# Substitutions at the interface of a nanobody designed against a Poribacteria aspartic protease

The starting design is a 114-residue nanobody (VHH) modelled against the strands and nearby loops of a clan AA aspartic protease from a Poribacteria bacterium.

Target sequence: MVRGVVIDHSPYVEVEVFGNRSQTVVTALLDTGFSADLCLPIEIGIALGLELWDVVETELADGTLNLEPSYSAHINWNGELRMVDVILTYSDEALVGTGLLEGKSVNIDFRTGEVMIE

Starting design: QVQLVETGGGLVQPGGSLRLSCTASGFTFSGGIMTWYRQAPGKQRELVAVIPLSSGATNYTDSVRGRFTISRDNTKNMVYLQMNSLKPEDTAVYYCNVLTNSSWGQGTQVTVSS

Computed backbone of the complex, before any changes:
Amino acid sequence: MVRGVVIDHSPYVEVEVFGNRSQTVVTALLDTGFSADLCLPIEIGIALGLELWDVVETELADGTLNLEPSYSAHINWNGELRMVDVILTYSDEALVGTGLLEGKSVNIDFRTGEVMIE
Amino acid sequence: QVQLVETGGGLVQPGGSLRLSCTASGFTFSGGIMTWYRQAPGKQRELVAVIPLSSGATNYTDSVRGRFTISRDNTKNMVYLQMNSLKPEDTAVYYCNVLTNSSWGQGTQVTVSS
Repeated sequence: MVRGVVIDHSPYVEVEVFGNRSQTVVTALLDTGFSADLCLPIEIGIALGLELWDVVETELADGTLNLEPSYSAHINWNGELRMVDVILTYSDEALVGTGLLEGKSVNIDFRTGEVMIE
Repeated sequence: QVQLVETGGGLVQPGGSLRLSCTASGFTFSGGIMTWYRQAPGKQRELVAVIPLSSGATNYTDSVRGRFTISRDNTKNMVYLQMNSLKPEDTAVYYCNVLTNSSWGQGTQVTVSS
């Protein structure tokens, strides 16, 4: 079971992320609108020593195509070490997407501030 | 391994105050979220308060909002819970923890009784 909390009306979890150079715990927004695994601020990705894994083609709403880099990292997710795809962002906020939620139940209680993923 | 020790519990009358302390040790806390939970007899453990280590954006469960205050001392690696206007329904064992840690300490008993 992964535990999280509501802060400023948004659900957050902590993820321990392991890169080639270092490791850190990241506070990440639980974002059901993000369909991949993990999104990290660029500065965190650089500090971890993440290496480019792939370049993926994405289509914008107007039909134009973009090339976006994809990185990989290991995370400690619910006590299990697993390899995940990472997208880097200029934003200061890390995201956990539905890729990490597949097969899980998510409960967010805004009255108590508890978030649980199991 | 994270080691967390809760202190400051006791017996207090309704309307009284207590300050709980949490001493954290074991390894590097970077970017983590410290929490207080409580468990009353026969009930599930419930979240009480949260404080991120990197910011001051605290949160509380509705039943304690305005009465309890979570704080921390970065230089001593300590977290506190100031409990004011205590009610009998606040009677519980209180536990502190880091959000990612699945092991619990012994906690500290708070009893609010007339």

Numbering is sequential along each chain and follows no antibody scheme. All structures and binding outcomes here are computed predictions, not measurements.

In the binder's CDR3, L99 lies against target R3, G4, V5 and E14, while I33 of CDR1 meets target V5 and E14. In CDR2, V50 and P52 rest on target V5 and I7 respectively, and N59 hydrogen-bonds to the backbone of target V6. Framework residues L47, T61 and D62 engage the target segment from R111 to E114. Each trial makes substitutions in the working design, the highest-ranking binder up to that point.

## 1. V98S+L99M

V98S+L99M ranks far lower than the starting design, with no reliable binding pose. Binder V98 has no steady target contact, whereas L99 sits against target R3, G4, V5 and E14. Flexible methionine may fit this patch less well than branched leucine, although the serine could also contribute.

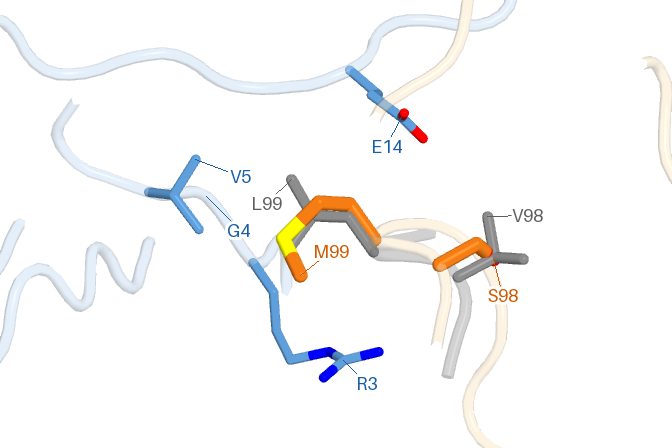
V98S+L99M is shown near target R3, G4, V5 and E14, with old side chains gray, new ones orange and target residues blue. Each close-up shows one of several predicted models, with close polar atoms joined by dashes; only those that persist from model to model count as bonds in the text.

## 2. S30A+N59T

S30A+N59T is predicted to weaken binding greatly, and the nanobody's placement becomes uncertain. Binder S30 makes no lasting contact, so suspicion falls on N59T. Threonine lacks the amide that probably supplies the hydrogen bond to the backbone of target V6.

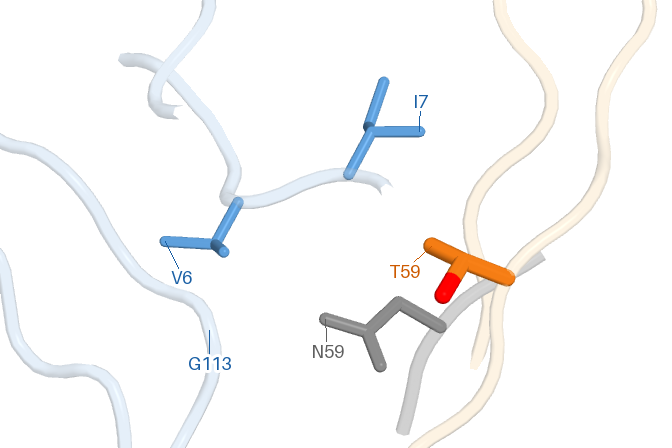
N59T is shown with target V6, I7 and G113.

## 3. A57L+L99D

Predicted affinity is far lower for A57L+L99D, and no dependable complex emerges. Leucine adds bulk where alanine only grazes target I7 and D8. Aspartate would bring a negative charge beside nonpolar V5 and acidic E14 of the target, a plausible penalty despite the nearby R3.

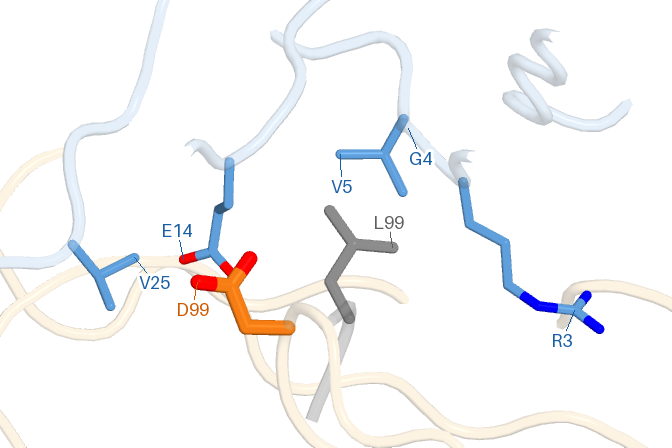
L99D is overlaid on the earlier pose beside target R3, G4, V5, E14 and V25.

## 4. S30D+N59Q

S30D+N59Q ranks far lower and cannot be placed with confidence. Glutamine keeps the amide but adds a methylene, which may misalign it with the backbone of target V6. An effect of the new charge at binder position 30 cannot be excluded.

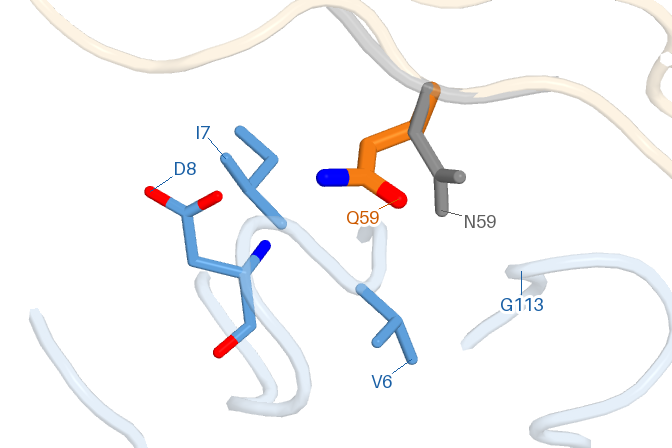
N59Q is superimposed on the earlier pose with target V6, I7, D8 and G113.

## 5. P52F+L99W

With P52F+L99W, predicted affinity is much lower and the pose is unresolved. Large aromatic rings replace the proline against target I7 and the leucine against target R3, G4, V5 and E14. Crowding at either site could explain the result.

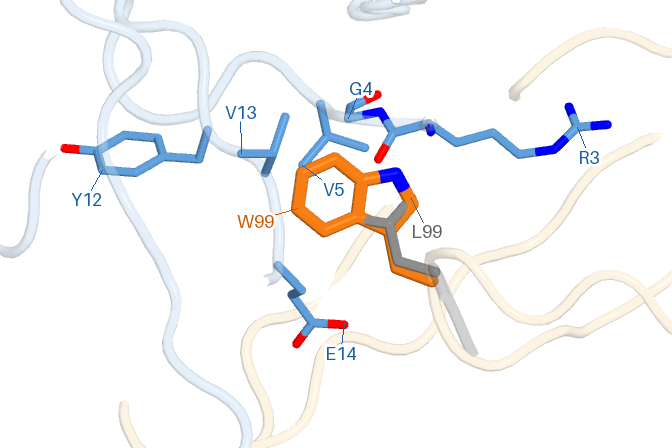
L99W is laid onto the earlier pose among target R3 to V5 and Y12 to E14.

## 6. I33K

I33K alone is predicted to weaken binding sharply, leaving no trustworthy pose. The isoleucine contacts target V5 and E14. Lysine could in principle pair with the glutamate, but branched nonpolar packing appears to matter more here than complementary charge.

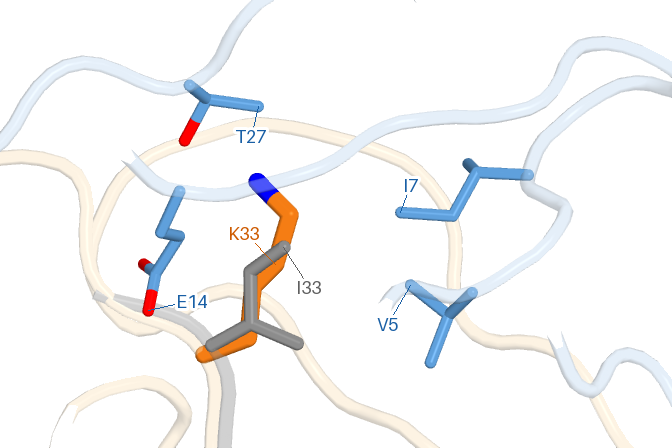
I33K is overlaid on the earlier pose with target V5, I7, E14 and T27.

## 7. N59L

N59L ranks far lower, with no convincing placement on the target. Leucine is close to asparagine in size, but its side chain cannot form hydrogen bonds. This single substitution suggests that the bond to the backbone of target V6 is an important anchor.

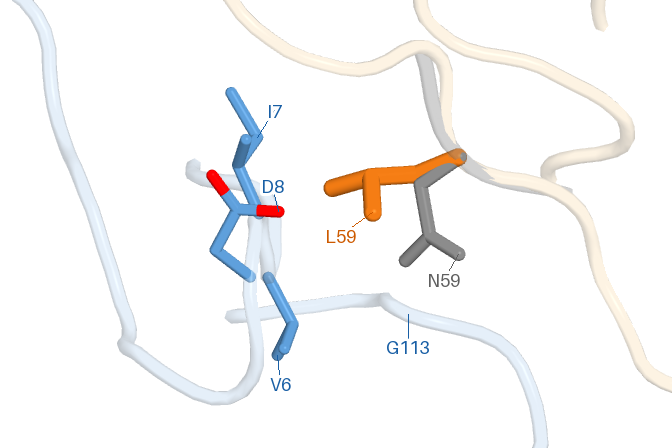
N59L is set on the earlier pose near target V6, I7, D8 and G113.

## 8. A57D

Predicted affinity is lower for A57D. Alanine lightly touches target I7 and D8, while aspartate keeps only the marginal contact with I7. Repulsion between the new carboxylate and target D8 is a likely cause.

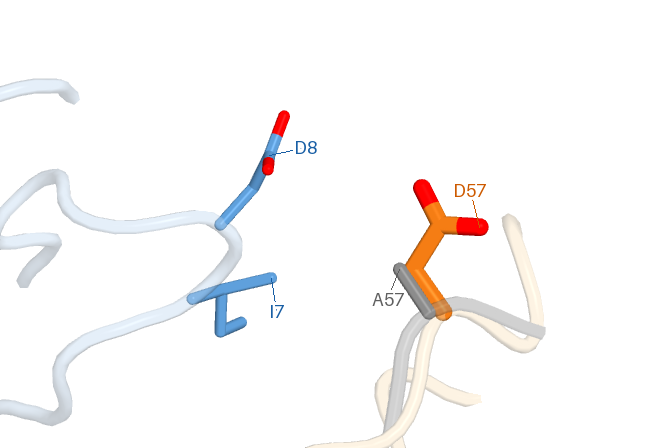
A57D is shown beside target I7 and D8.

## 9. I33L+L99T

I33L+L99T ranks far lower and yields no reliable complex. Both original side chains lie against target V5 and E14. Shifting the branch point of one while making the other smaller and more polar may loosen this shared packing.

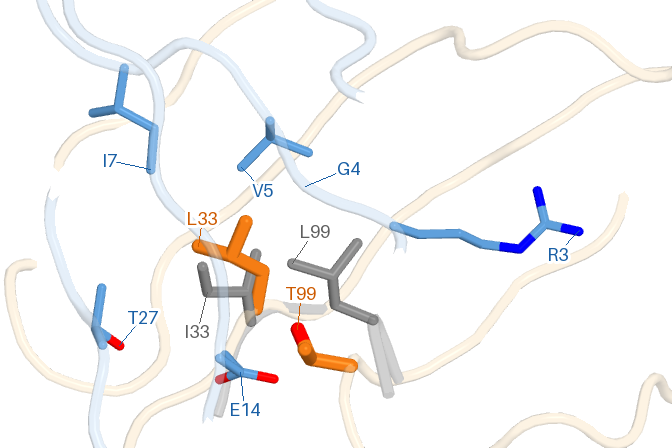
I33L+L99T is overlaid on the earlier pose with target R3 to V5, I7, E14 and T27.

## 10. S30F+G32K

S30F+G32K is predicted to weaken binding severely, and the pose becomes uncertain. Binder S30 has no steady contact and G32 only brushes target E14, so lost contacts do not explain the drop. A change in CDR1 shape is one possibility.

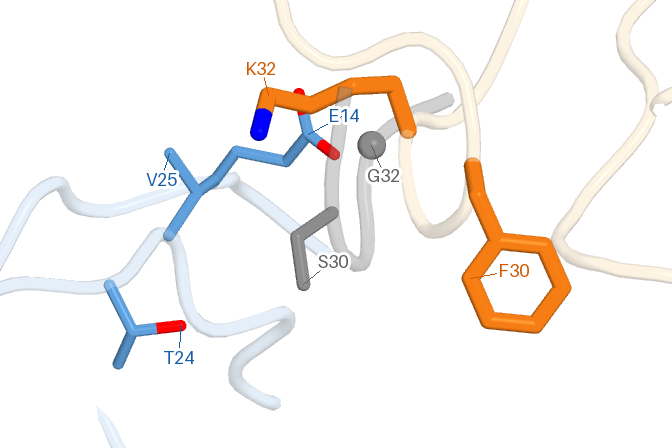
S30F+G32K is superimposed on the earlier pose near target E14, T24 and V25.

## 11. G31Y+L99A

For G31Y+L99A, predicted affinity is far lower, without a credible pose. Alanine removes most of the side chain that covers target R3, G4, V5 and E14. Tyrosine meanwhile adds bulk where glycine skims target E14 and T27, and the effects cannot be separated.

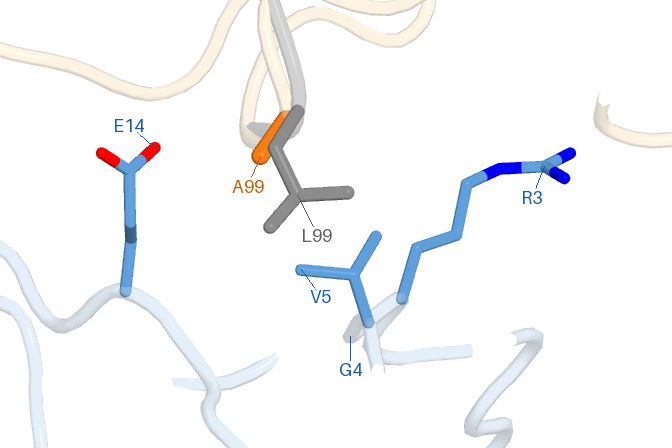
L99A is laid onto the earlier pose with target R3, G4, V5 and E14.

## 12. I33L+L99S

I33L+L99S ranks far lower, and its position on the target is unresolved. As in trial 9, both substitutions alter side chains that meet target V5 and E14. Small, polar serine probably cannot replace the nonpolar surface of leucine.

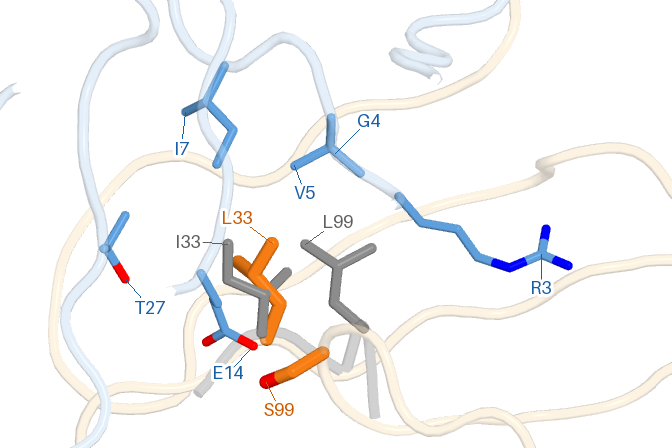
I33L+L99S is set on the earlier pose beside target R3 to V5, I7, E14 and T27.

## 13. A57S

A57S ranks higher and enters the working design. The faint contacts of alanine with target I7 and D8 give way to a hydrogen bond with D8. A small, neutral donor appears to suit this carboxylate, consistent with the penalty for aspartate in trial 8.

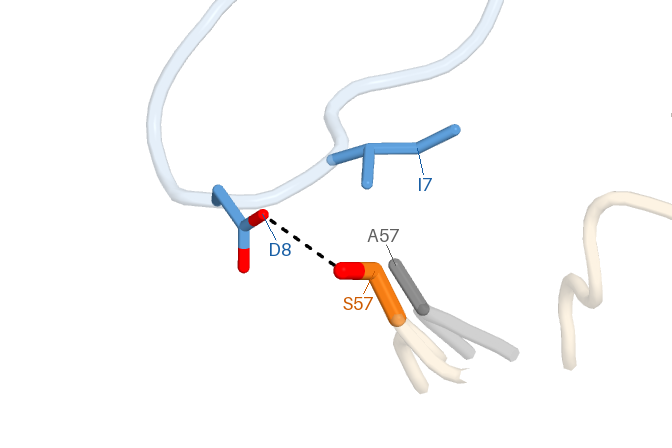
A57S is shown beside target I7 and D8.

## 14. G32M+P52K

G32M+P52K is predicted to strengthen binding, and both substitutions are carried forward with A57S. Methionine lies against target E14 and V25, where glycine hardly reached E14. Lysine gives up the packing of proline on target I7 and only grazes I7, Y12 and T27, but binder I33 gains contact with target I7 and T27. Broader CDR1 packing may explain the gain, although neither substitution is tested alone.

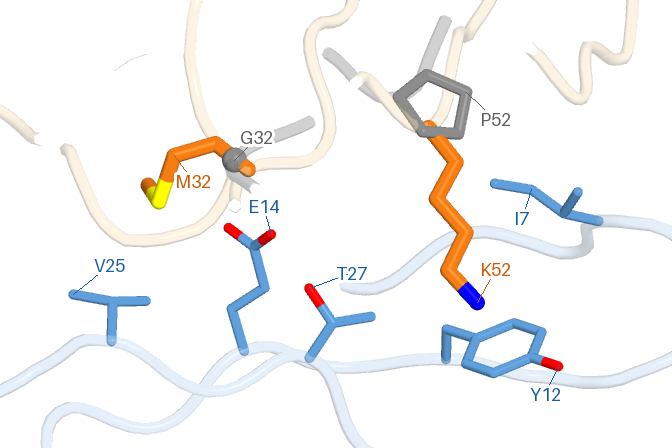
G32M+P52K is shown with target I7, Y12, E14, V25 and T27.

## 15. V98S+L99Y

V98S+L99Y ranks far lower than the updated working design and has no dependable pose. In the working design, V98 and L99 both make backbone hydrogen bonds to target R3, and L99 retains its packing. A bulky tyrosine may disrupt this arrangement, possibly compounded by the serine.

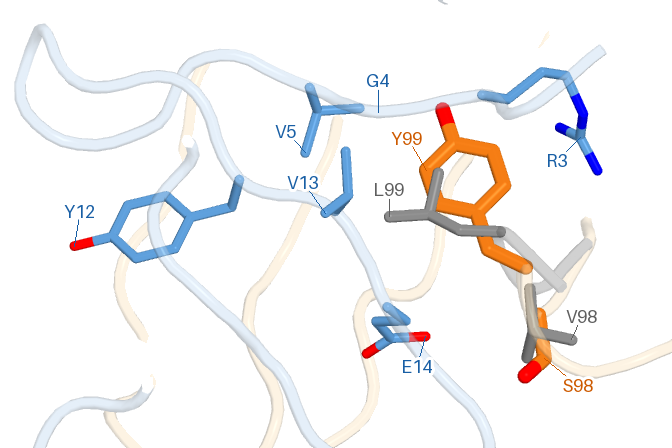
V98S+L99Y is overlaid on the earlier pose among target R3 to V5 and Y12 to E14.

## 16. L99W

Predicted affinity is far lower with L99W alone, and the nanobody is no longer reliably placed. The loss can here be assigned to position 99. Tryptophan is also hydrophobic, so the patch formed by target R3, G4, V5 and E14 seems to select for size and shape as well.

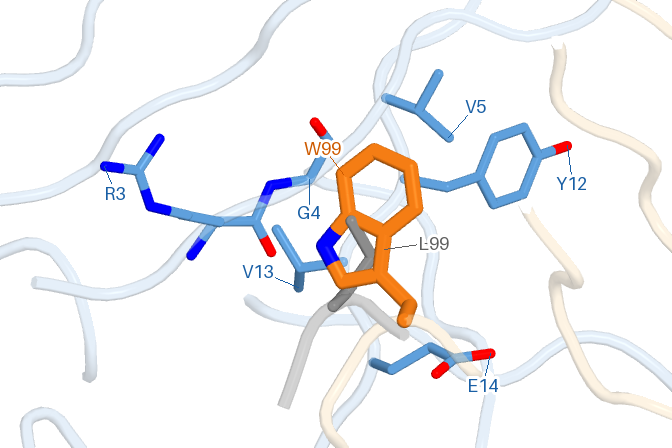
L99W is shown with target R3 to V5 and Y12 to E14.

## 17. M32H+N59F

M32H+N59F is predicted to weaken binding greatly. Histidine keeps the packing on target E14 and V25 and adds a hydrogen bond to E14, while binder K52 settles against target T27. Phenylalanine, however, loses the bond to target V6 and rests on T112 and G113 instead. Binder T61 no longer packs against target T112, and binder D62 loses its backbone hydrogen bond with target R111. The ring may therefore displace the neighbouring framework contacts.

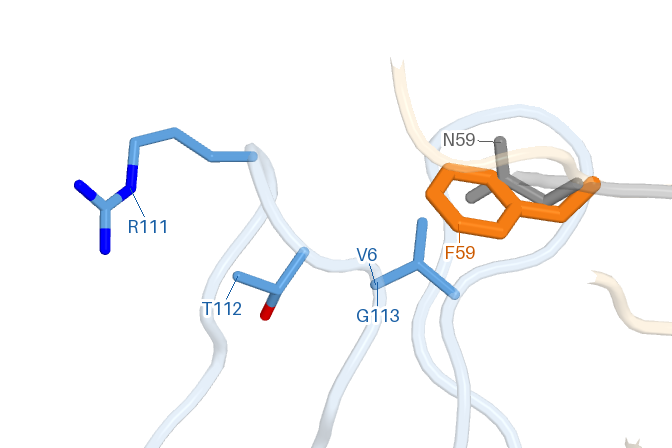
N59F is shown with target V6, R111, T112 and G113.

## 18. G31L+L53S

G31L+L53S ranks higher, and both substitutions join the working design. Position 31 trades a backbone hydrogen bond to target T27 for light contacts with E14, T24, V25 and T27. Position 53 has no steady contact before or after, but its neighbour K52 now packs against target I7 and Y12. The benefit may thus come indirectly from loop adjustment, and it cannot be assigned to either substitution.

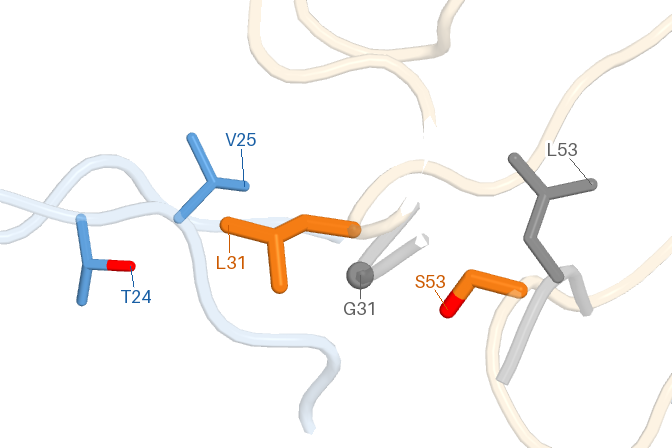
G31L+L53S is shown with target T24 and V25.

## 19. L31G+L99V

With L31G+L99V, predicted affinity is far lower and no reliable pose remains. Restoring glycine removes the side chain that brushes target E14, T24, V25 and T27. Valine is nonpolar but may be too short to span target R3, G4, V5 and E14 as leucine does.

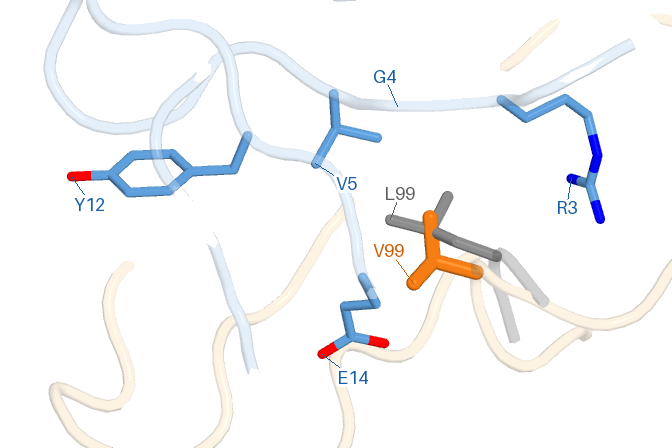
L99V is superimposed on the earlier pose with target R3, G4, V5, Y12 and E14.

## Final design

The best design overall carries G31L+G32M+P52K+L53S+A57S. It ranks far higher than the starting design, and its interface is predicted with confidence.

Final sequence: QVQLVETGGGLVQPGGSLRLSCTASGFTFSLMIMTWYRQAPGKQRELVAVIKSSSGSTNYTDSVRGRFTISRDNTKNMVYLQMNSLKPEDTAVYYCNVLTNSSWGQGTQVTVSS

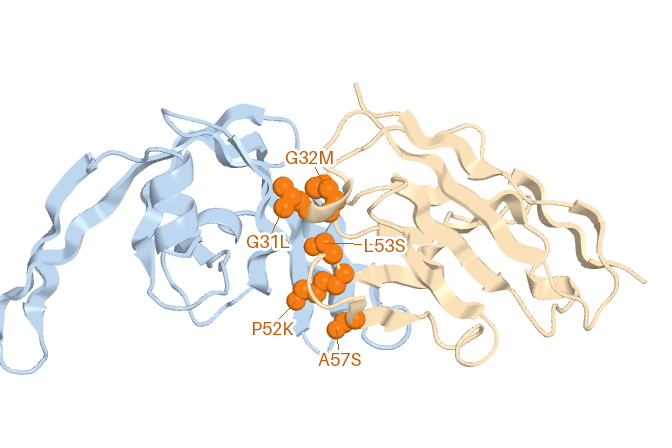
The final complex is shown with the target pale blue, the binder pale orange and the side chains that differ from the start as orange spheres.

## What this target wants from a binder

The predictions favor branched aliphatic side chains over target V5 and its neighbours, supplied by binder L99 and I33 with support from L47 and V50. Around this core they favor precise polar contacts: asparagine at binder position 59 for the backbone of target V6, and serine at 57 for target D8. In the final model, binder T61 and D62 hold the target loop at R111 and T112, while binder Y37, V98, N101 and W104 gather around target R3.

The binder's CDR1 and CDR2 leave room for change. Methionine at 32 reaches target E14 and V25, and lysine at 52 lies against target I7 and Y12. These are favored as a pair, as are leucine at 31 and serine at 53.

The predictions argue against lysine at binder position 33, aspartate at 57, and replacing N59 or L99. Every variant altered at 59 or 99 ranks far lower, even with similar side chains, although only N59L and L99W are tested alone.